# A nanobody against an ArsR-type protein from Pyrodictium occultum

The target is an HTH arsR-type domain-containing protein from Pyrodictium occultum, or possibly one domain of it.

Target sequence: MVVMEVIFVEEHPLRARILQLLREHGAVYYSELLRSLEASRATLSWHLYVLLREGRVGAIRYRRYTIYYLRGRELEAVRSIAGRDRLFCSVLRDLAAGARPEEVAARYGISVRGLEGLRELARRLRGRLDEVCGEEQNVGE

Starting nanobody, numbered sequentially along the chain: EVQLVESGGGLVQAGESLRLSCAASGSISSINAWGWYRQPPGKQREGVAAIFWNGDIEYAESVKGRFAISKANAKNTVYLQMNSLRPEDTAVYYCKVIYGEYIYWGQGTQVTVSS

The two are predicted to dock like this:
Amino acid sequence: MVVMEVIFVEEHPLRARILQLLREHGAVYYSELLRSLEASRATLSWHLYVLLREGRVGAIRYRRYTIYYLRGRELEAVRSIAGRDRLFCSVLRDLAAGARPEEVAARYGISVRGLEGLRELARRLRGRLDEVCGEEQNVGE
Amino acid sequence: EVQLVESGGGLVQAGESLRLSCAASGSISSINAWGWYRQPPGKQREGVAAIFWNGDIEYAESVKGRFAISKANAKNTVYLQMNSLRPEDTAVYYCKVIYGEYIYWGQGTQVTVSS
């Protein structure tokens, strides 16, 4: 059992910068992090793994994208993603209402893998999703 | 802000047991992850045990089988049961708590194991 890599990891400027970008933008795509940080894929993936394992950051897959956000700031994350994709709130609402991922995938033409993590995000926002995904078209940033 | 209160350290002989406690207080709803670290004399701080946000528990190889981490969510408290203590376990033990995006550290409690 390997405990040493994550449990022994000290703070790192790159992880501080990742957290800052997530605070600023609500949610950031993996490719955007790569470009913004000028880090190798291996380096970025390691630091994201540390943040994910620690529970400071969450990740979802949506369509073909991997998207990161700060745990505890899910409404900001949803607002950010919804501003980029008009269907996101509908997908999230269906998952929050208990629709099976297979049904949602078929309904919106998204693979089941492309919905990974979204049900958990929707569950954490239950009762508050209408704040950012109400009947009004909340598609702006 | 999260405040951490560590307790349970002390002086013991090799082979004996100690139980450390770390209580988190402040305006908090839930803790993402808990960890115990230690700093042996003249060495860098090293991880001992952790409960990660997904519930996984991990231990440093040197303490596996002897130490057990546990938590009481209702009390916002994490414990470290340290059995079969050895002189090399002598260190200042620190509690680490992750709440939201932030990391908090306790002040440390001394554990000294004499032969």

All structures and outcomes here are computed predictions for the interface, not measurements.

## CDR3 and CDR2 side chains

Round 1 makes Gly100→Tyr in the binder's CDR3, where glycine only grazes target Gly55, Arg56 and Arg71. The predicted interaction gains strength over the starting design, and the mutation is kept. Tyrosine rests against target Gly72, probably covering surface that glycine cannot reach.

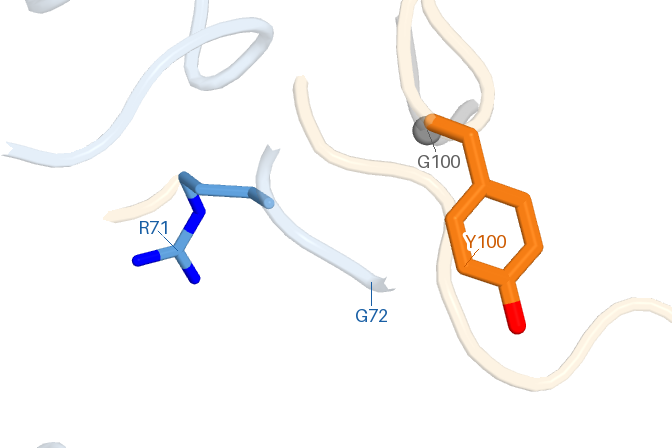
Gly100→Tyr beside target Arg71 and Gly72, with the old side chain gray, the new one orange and target residues blue. In every panel, a dashed line is a polar contact in that particular model; the text counts only contacts that most of the models share.

Round 2 tries Phe52→Tyr in CDR2, where the ring lies against target Val6 and Arg53. Predicted binding is essentially unchanged, so phenylalanine stays. Tyrosine hydrogen-bonds to the backbone of target Ile7 but gives up Val6, apparently an even trade.

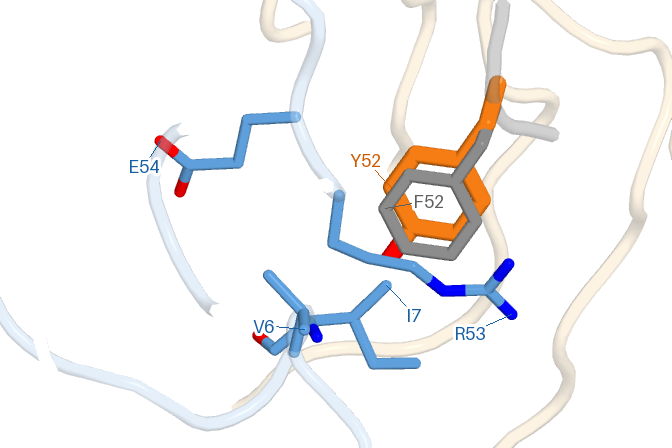
Phe52→Tyr with target Val6, Ile7, Arg53 and Glu54.

Round 3 tests Ile98→Leu, at a CDR3 residue touching target Glu54 and Arg56. Modelled association is strongly disfavored relative to the best design so far. Leucine keeps both partners, but binder Trp53 loses its hydrogen bond to the target Leu52 backbone, and binder Glu101 leaves target Leu70. Different branching may unsettle the loops, though other contacts form and the size of the loss is unexplained.

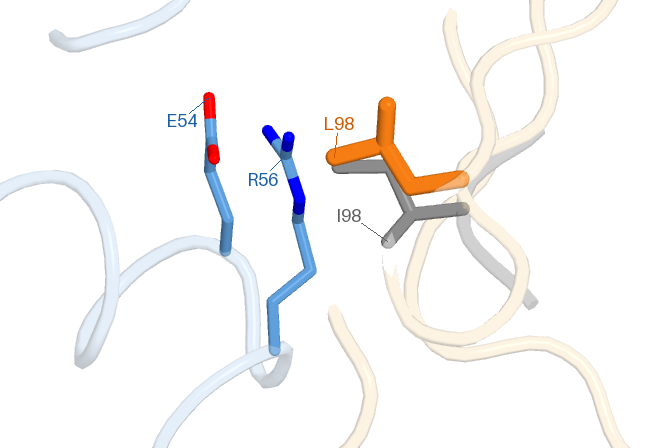
Ile98→Leu with target Glu54 and Arg56.

## Around target Gly55 and Arg53

Round 4 combines Asn32→Gln/Glu58→Arg/Ile98→Arg. In CDR1, Asn32 touches target Gly55 and hydrogen-bonds to its backbone. Glu58 forms a salt bridge with target Arg53 and contacts Glu5, Val6 and Ile7, while Ile98 meets target Glu54 and Arg56. The predicted interaction loses much of its strength, and no reliable pose emerges. Placing arginines near target arginines may cause repulsion, but no mutation can be singled out.

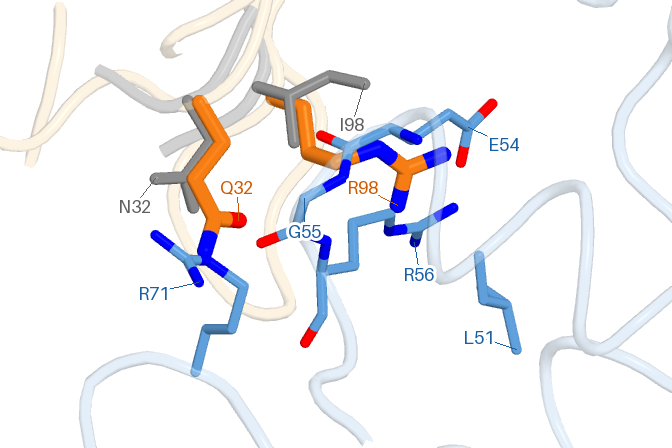
Ile98→Arg and Asn32→Gln, laid onto the earlier pose, near target Glu54, Gly55, Arg56 and Arg71.

Round 5 makes Asn32→Asp/Phe52→Leu/Glu101→Asp. Asn32 holds target Gly55, and Phe52 covers target Val6 and Arg53. Glu101 bridges to target Arg23 and Arg73, touches Leu70 and bonds through its backbone to Arg56. The variant shows far poorer predicted binding, again with an uncertain pose. A lost amide, a lost ring or a shorter acid could each contribute.

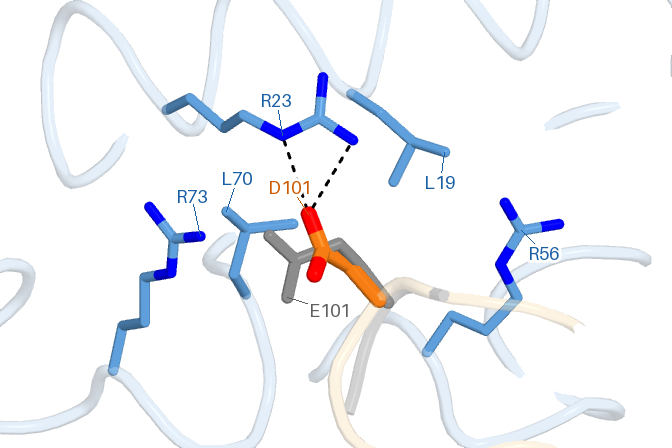
Glu101→Asp with target Arg23, Arg56, Leu70 and Arg73.

Round 6 pairs Ala33→Phe/Trp53→Tyr. Ala33 hardly reaches target Glu54; Trp53 lies against target Gly55 and Arg71 and bonds to the Leu52 backbone. Modelled association is favored over the best design so far, and both mutations are kept. Phe33 now leans on target Glu54. Tyr53 retains the packing, hydrogen-bonds to target Arg71 and pairs backbone to backbone with target Arg53. These additions seem to outweigh losses nearby, including binder Asp56's salt bridge to target Arg53, but the credit cannot be divided.

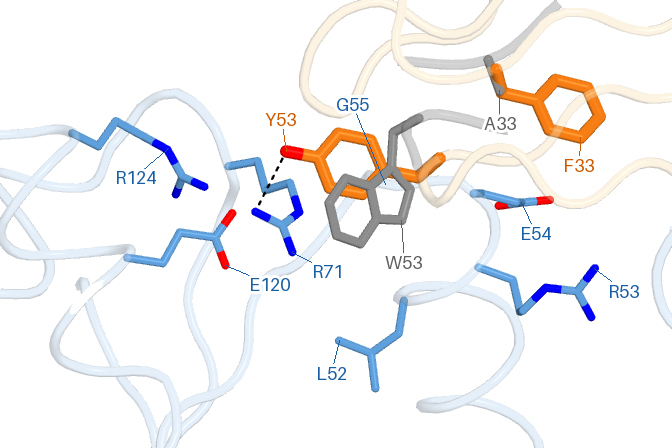
Trp53→Tyr and Ala33→Phe with target Arg53, Glu54, Gly55 and Arg71.

Round 7 tries Tyr59→Phe, at a CDR2 residue with no lasting target contact. The predicted interaction keeps about the same strength, and tyrosine stays. Phenylalanine merely brushes target Glu5 and Ile7, so the hydroxyl probably matters little here.

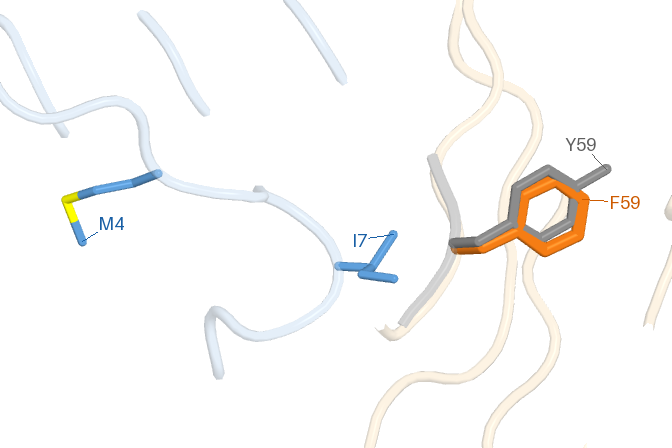
Tyr59→Phe near target Met4 and Ile7.

Round 8 tests Tyr53→Leu, replacing the ring that covers target Gly55 and Arg71 and hydrogen-bonds to Arg71 and the Arg53 backbone. Predicted binding is about unchanged, and Tyr53 stays. Leucine keeps the packing without the hydrogen bonds, suggesting that nonpolar bulk does much of the work.

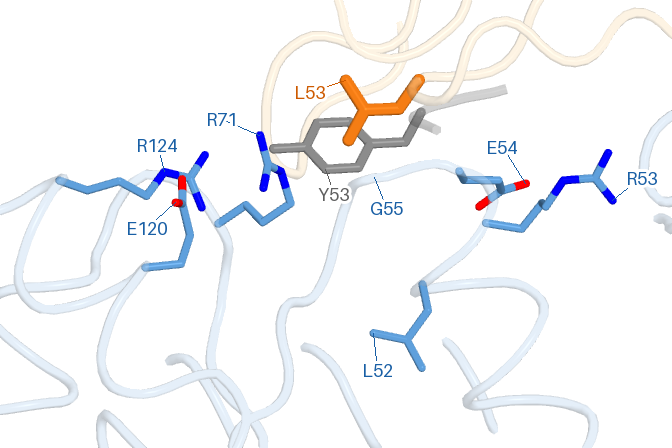
Tyr53→Leu with target Arg53, Gly55 and Arg71.

Round 9 makes Asn32→Ile, removing the amide that bonds to the backbone of target Gly55. Modelled association is strongly disfavored against the best design so far. Isoleucine still touches Gly55, but its side chain cannot hydrogen-bond. Binder Phe33 also leaves target Glu54, and binder Tyr53 loses its backbone pairing. The asparagine likely holds this region in register.

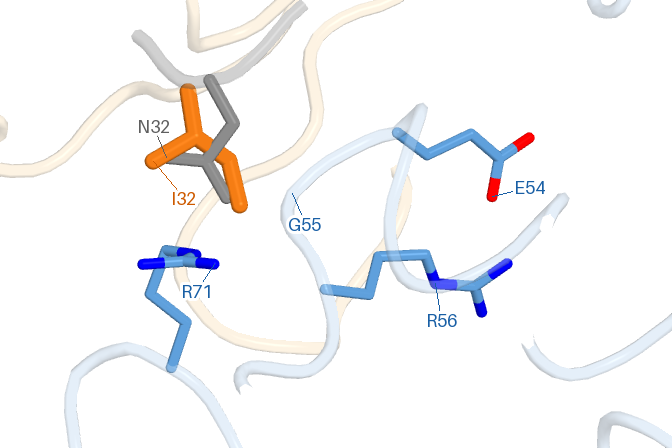
Asn32→Ile with target Glu54, Gly55, Arg56 and Arg71.

Round 10 combines Asn32→Gln/Tyr53→Asn/Glu101→Thr. The old residues hydrogen-bond to target Gly55, cover target Arg71 and bridge to target Arg23 and Arg73, respectively. The predicted interaction weakens greatly. Gln32 touches Gly55 without bonding, Asn53 loses Arg71, and uncharged Thr101 forms neither salt bridge. Any of these losses might matter, and new contacts from binder Tyr37 do not compensate.

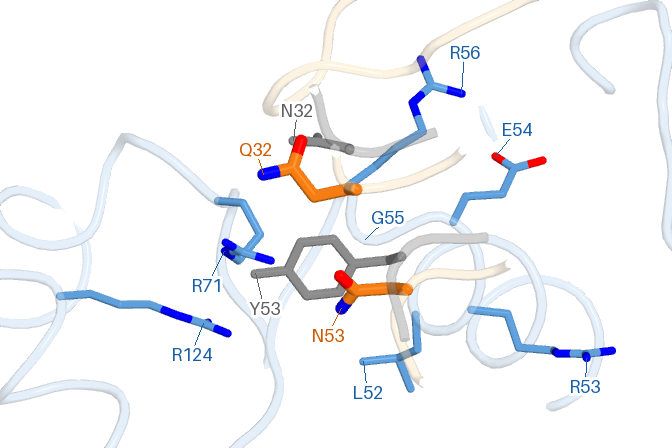
Tyr53→Asn and Asn32→Gln with target Arg53, Gly55 and Arg71.

## The arginine-rich surface facing CDR2 and CDR3

Round 11 makes Phe52→Asp/Tyr100→Ser/Glu101→Asp. Phe52 touches target Val6, Ile7 and Arg53, Tyr100 lies along target Arg71 and Gly72, and Glu101 pairs with target Arg23 and Arg73. The variant shows much poorer predicted binding. Asp52 gains a salt bridge to Arg53 but loses Val6 and Ile7, Ser100 scarcely reaches the target, and Asp101 keeps Arg23 but misses Arg73. Complementary charge apparently cannot make up for the lost bulk and reach.

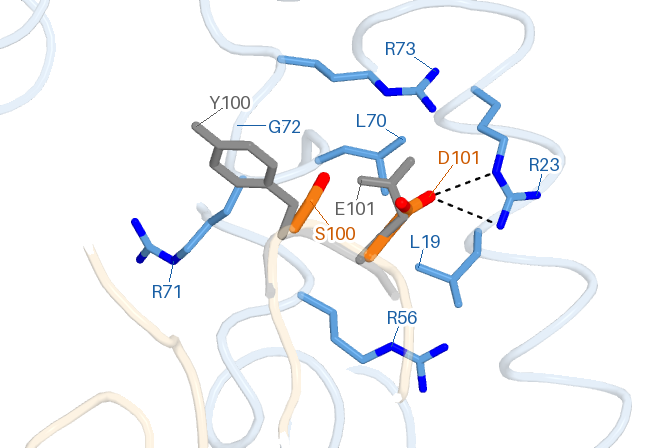
Glu101→Asp and Tyr100→Ser with target Arg23, Arg71, Gly72 and Arg73.

Round 12 tries Asp56→Glu/Ile98→Tyr/Ile103→Ala. Asp56 only skims target Arg53, Ile98 touches target Glu54 and Arg56, and Ile103 also touches Arg56. Modelled association is favored over the best design so far, and all three mutations are kept. The longer Glu56 forms a salt bridge with target Arg53. Tyr98 keeps the packing and adds a hydrogen bond to target Arg56, while Ala103 withdraws, perhaps making room for the ring. Framework Tyr37 engages target Ile7 and Phe8, although binder Lys96 loses its salt bridge to target Glu54. The individual contributions remain unresolved.

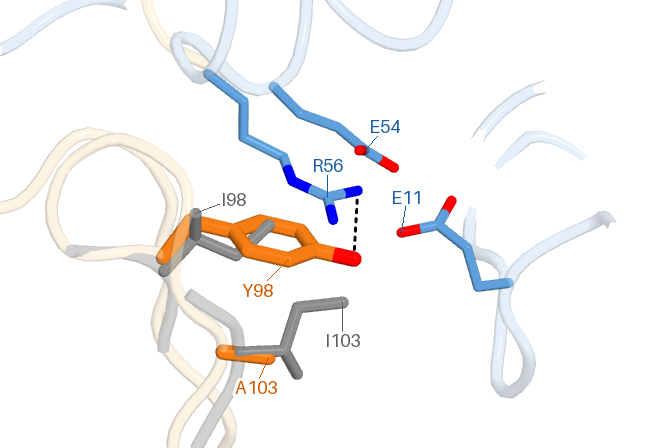
Ile98→Tyr and Ile103→Ala with target Glu11, Glu54 and Arg56.

Round 13 pairs Glu58→Thr/Tyr98→Gly. Glu58 bridges to target Arg53 and touches Val6 and Ile7; Tyr98 covers target Glu54 and Arg56. The predicted interaction loses a great deal of strength. Thr58 hardly reaches Arg53, Gly98 makes no stable contact, and the pose shifts. Binder Tyr37 leaves target Ile7 and Phe8, and binder Lys96 regains target Glu54 but sits near the like charge of Arg56. Removing two supports together probably lets the binder slip.

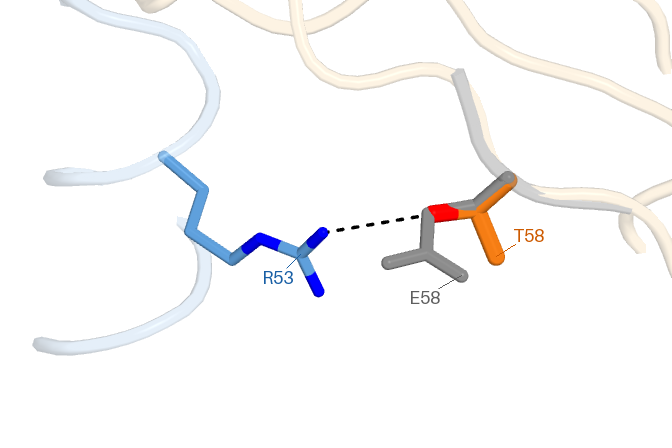
Glu58→Thr beside target Arg53, with the old binder laid onto the new pose.

Round 14 makes Phe52→Tyr/Tyr100→Gly. Phe52 now touches target Val6, Arg53 and Glu54, and Tyr100 covers target Arg71 and Gly72. Predicted binding is far poorer. Tyr52 again bonds to the target Ile7 backbone, while Gly100 makes only glancing contact. Since Phe52→Tyr alone was neutral in an earlier design, and Gly100→Tyr alone helped, losing the ring at 100 is the likelier cause.

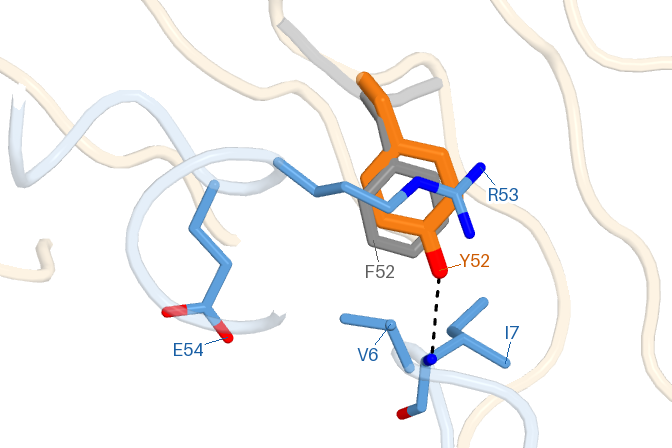
Phe52→Tyr with target Val6, Ile7, Arg53 and Glu54.

Round 15 tests Glu56→Val/Tyr100→His, replacing the salt bridge to target Arg53 and the ring against target Arg71 and Gly72. Modelled association is strongly disfavored relative to the best design so far. Histidine keeps both contacts, but valine cannot form the bridge, and binder Glu58 loses its packing against target Arg53. A weaker hold on that arginine is a plausible cause, though the smaller ring may contribute.

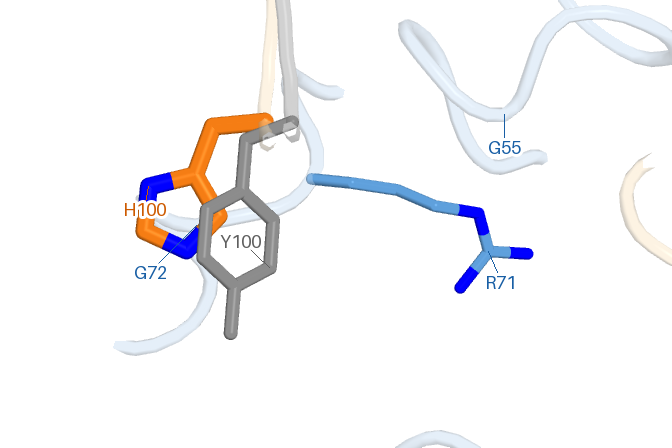
Tyr100→His with target Gly55, Arg71 and Gly72.

## The whole interface

The best design overall comes from round 12 and carries Ala33→Phe/Trp53→Tyr/Asp56→Glu/Ile98→Tyr/Gly100→Tyr/Ile103→Ala. Its interface is confidently modelled, and its predicted binding is far better than the start's.

Final sequence: EVQLVESGGGLVQAGESLRLSCAASGSISSINFWGWYRQPPGKQREGVAAIFYNGEIEYAESVKGRFAISKANAKNTVYLQMNSLRPEDTAVYYCKVYYYEYAYWGQGTQVTVSS

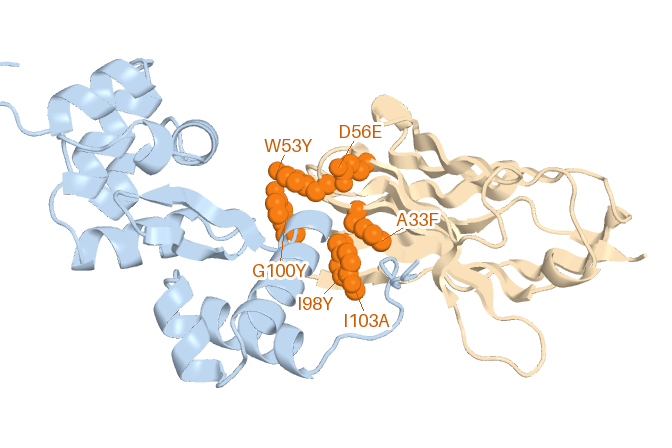
The final complex, with the target pale blue, the binder pale orange and side chains that differ from the start as orange spheres.

The predictions favor a binder that meets this target's arginines with long acidic side chains and aromatic rings. Glutamates at binder positions 56 and 58 pair with target Arg53, and Glu101 reaches both Arg23 and Arg73, though these positions were only mutated alongside others. Tyr100 covers target Arg71 and Gly72, and Tyr98, paired with a small residue at 103, engages target Arg56.

Binder Asn32 supplies a hydrogen bond to the target Gly55 backbone, with Phe33 beside it against Glu54. Position 52 accepts phenylalanine or tyrosine, and position 53 a bulky side chain such as tyrosine or leucine. Framework Tyr37 lies against target Ile7, Phe8 and Val9.

The predictions argue against replacing Asn32, putting leucine at 98 or stripping the ring from 100. Less directly, they discourage shortening or neutralizing the glutamates and placing positive charge opposite the target's arginines.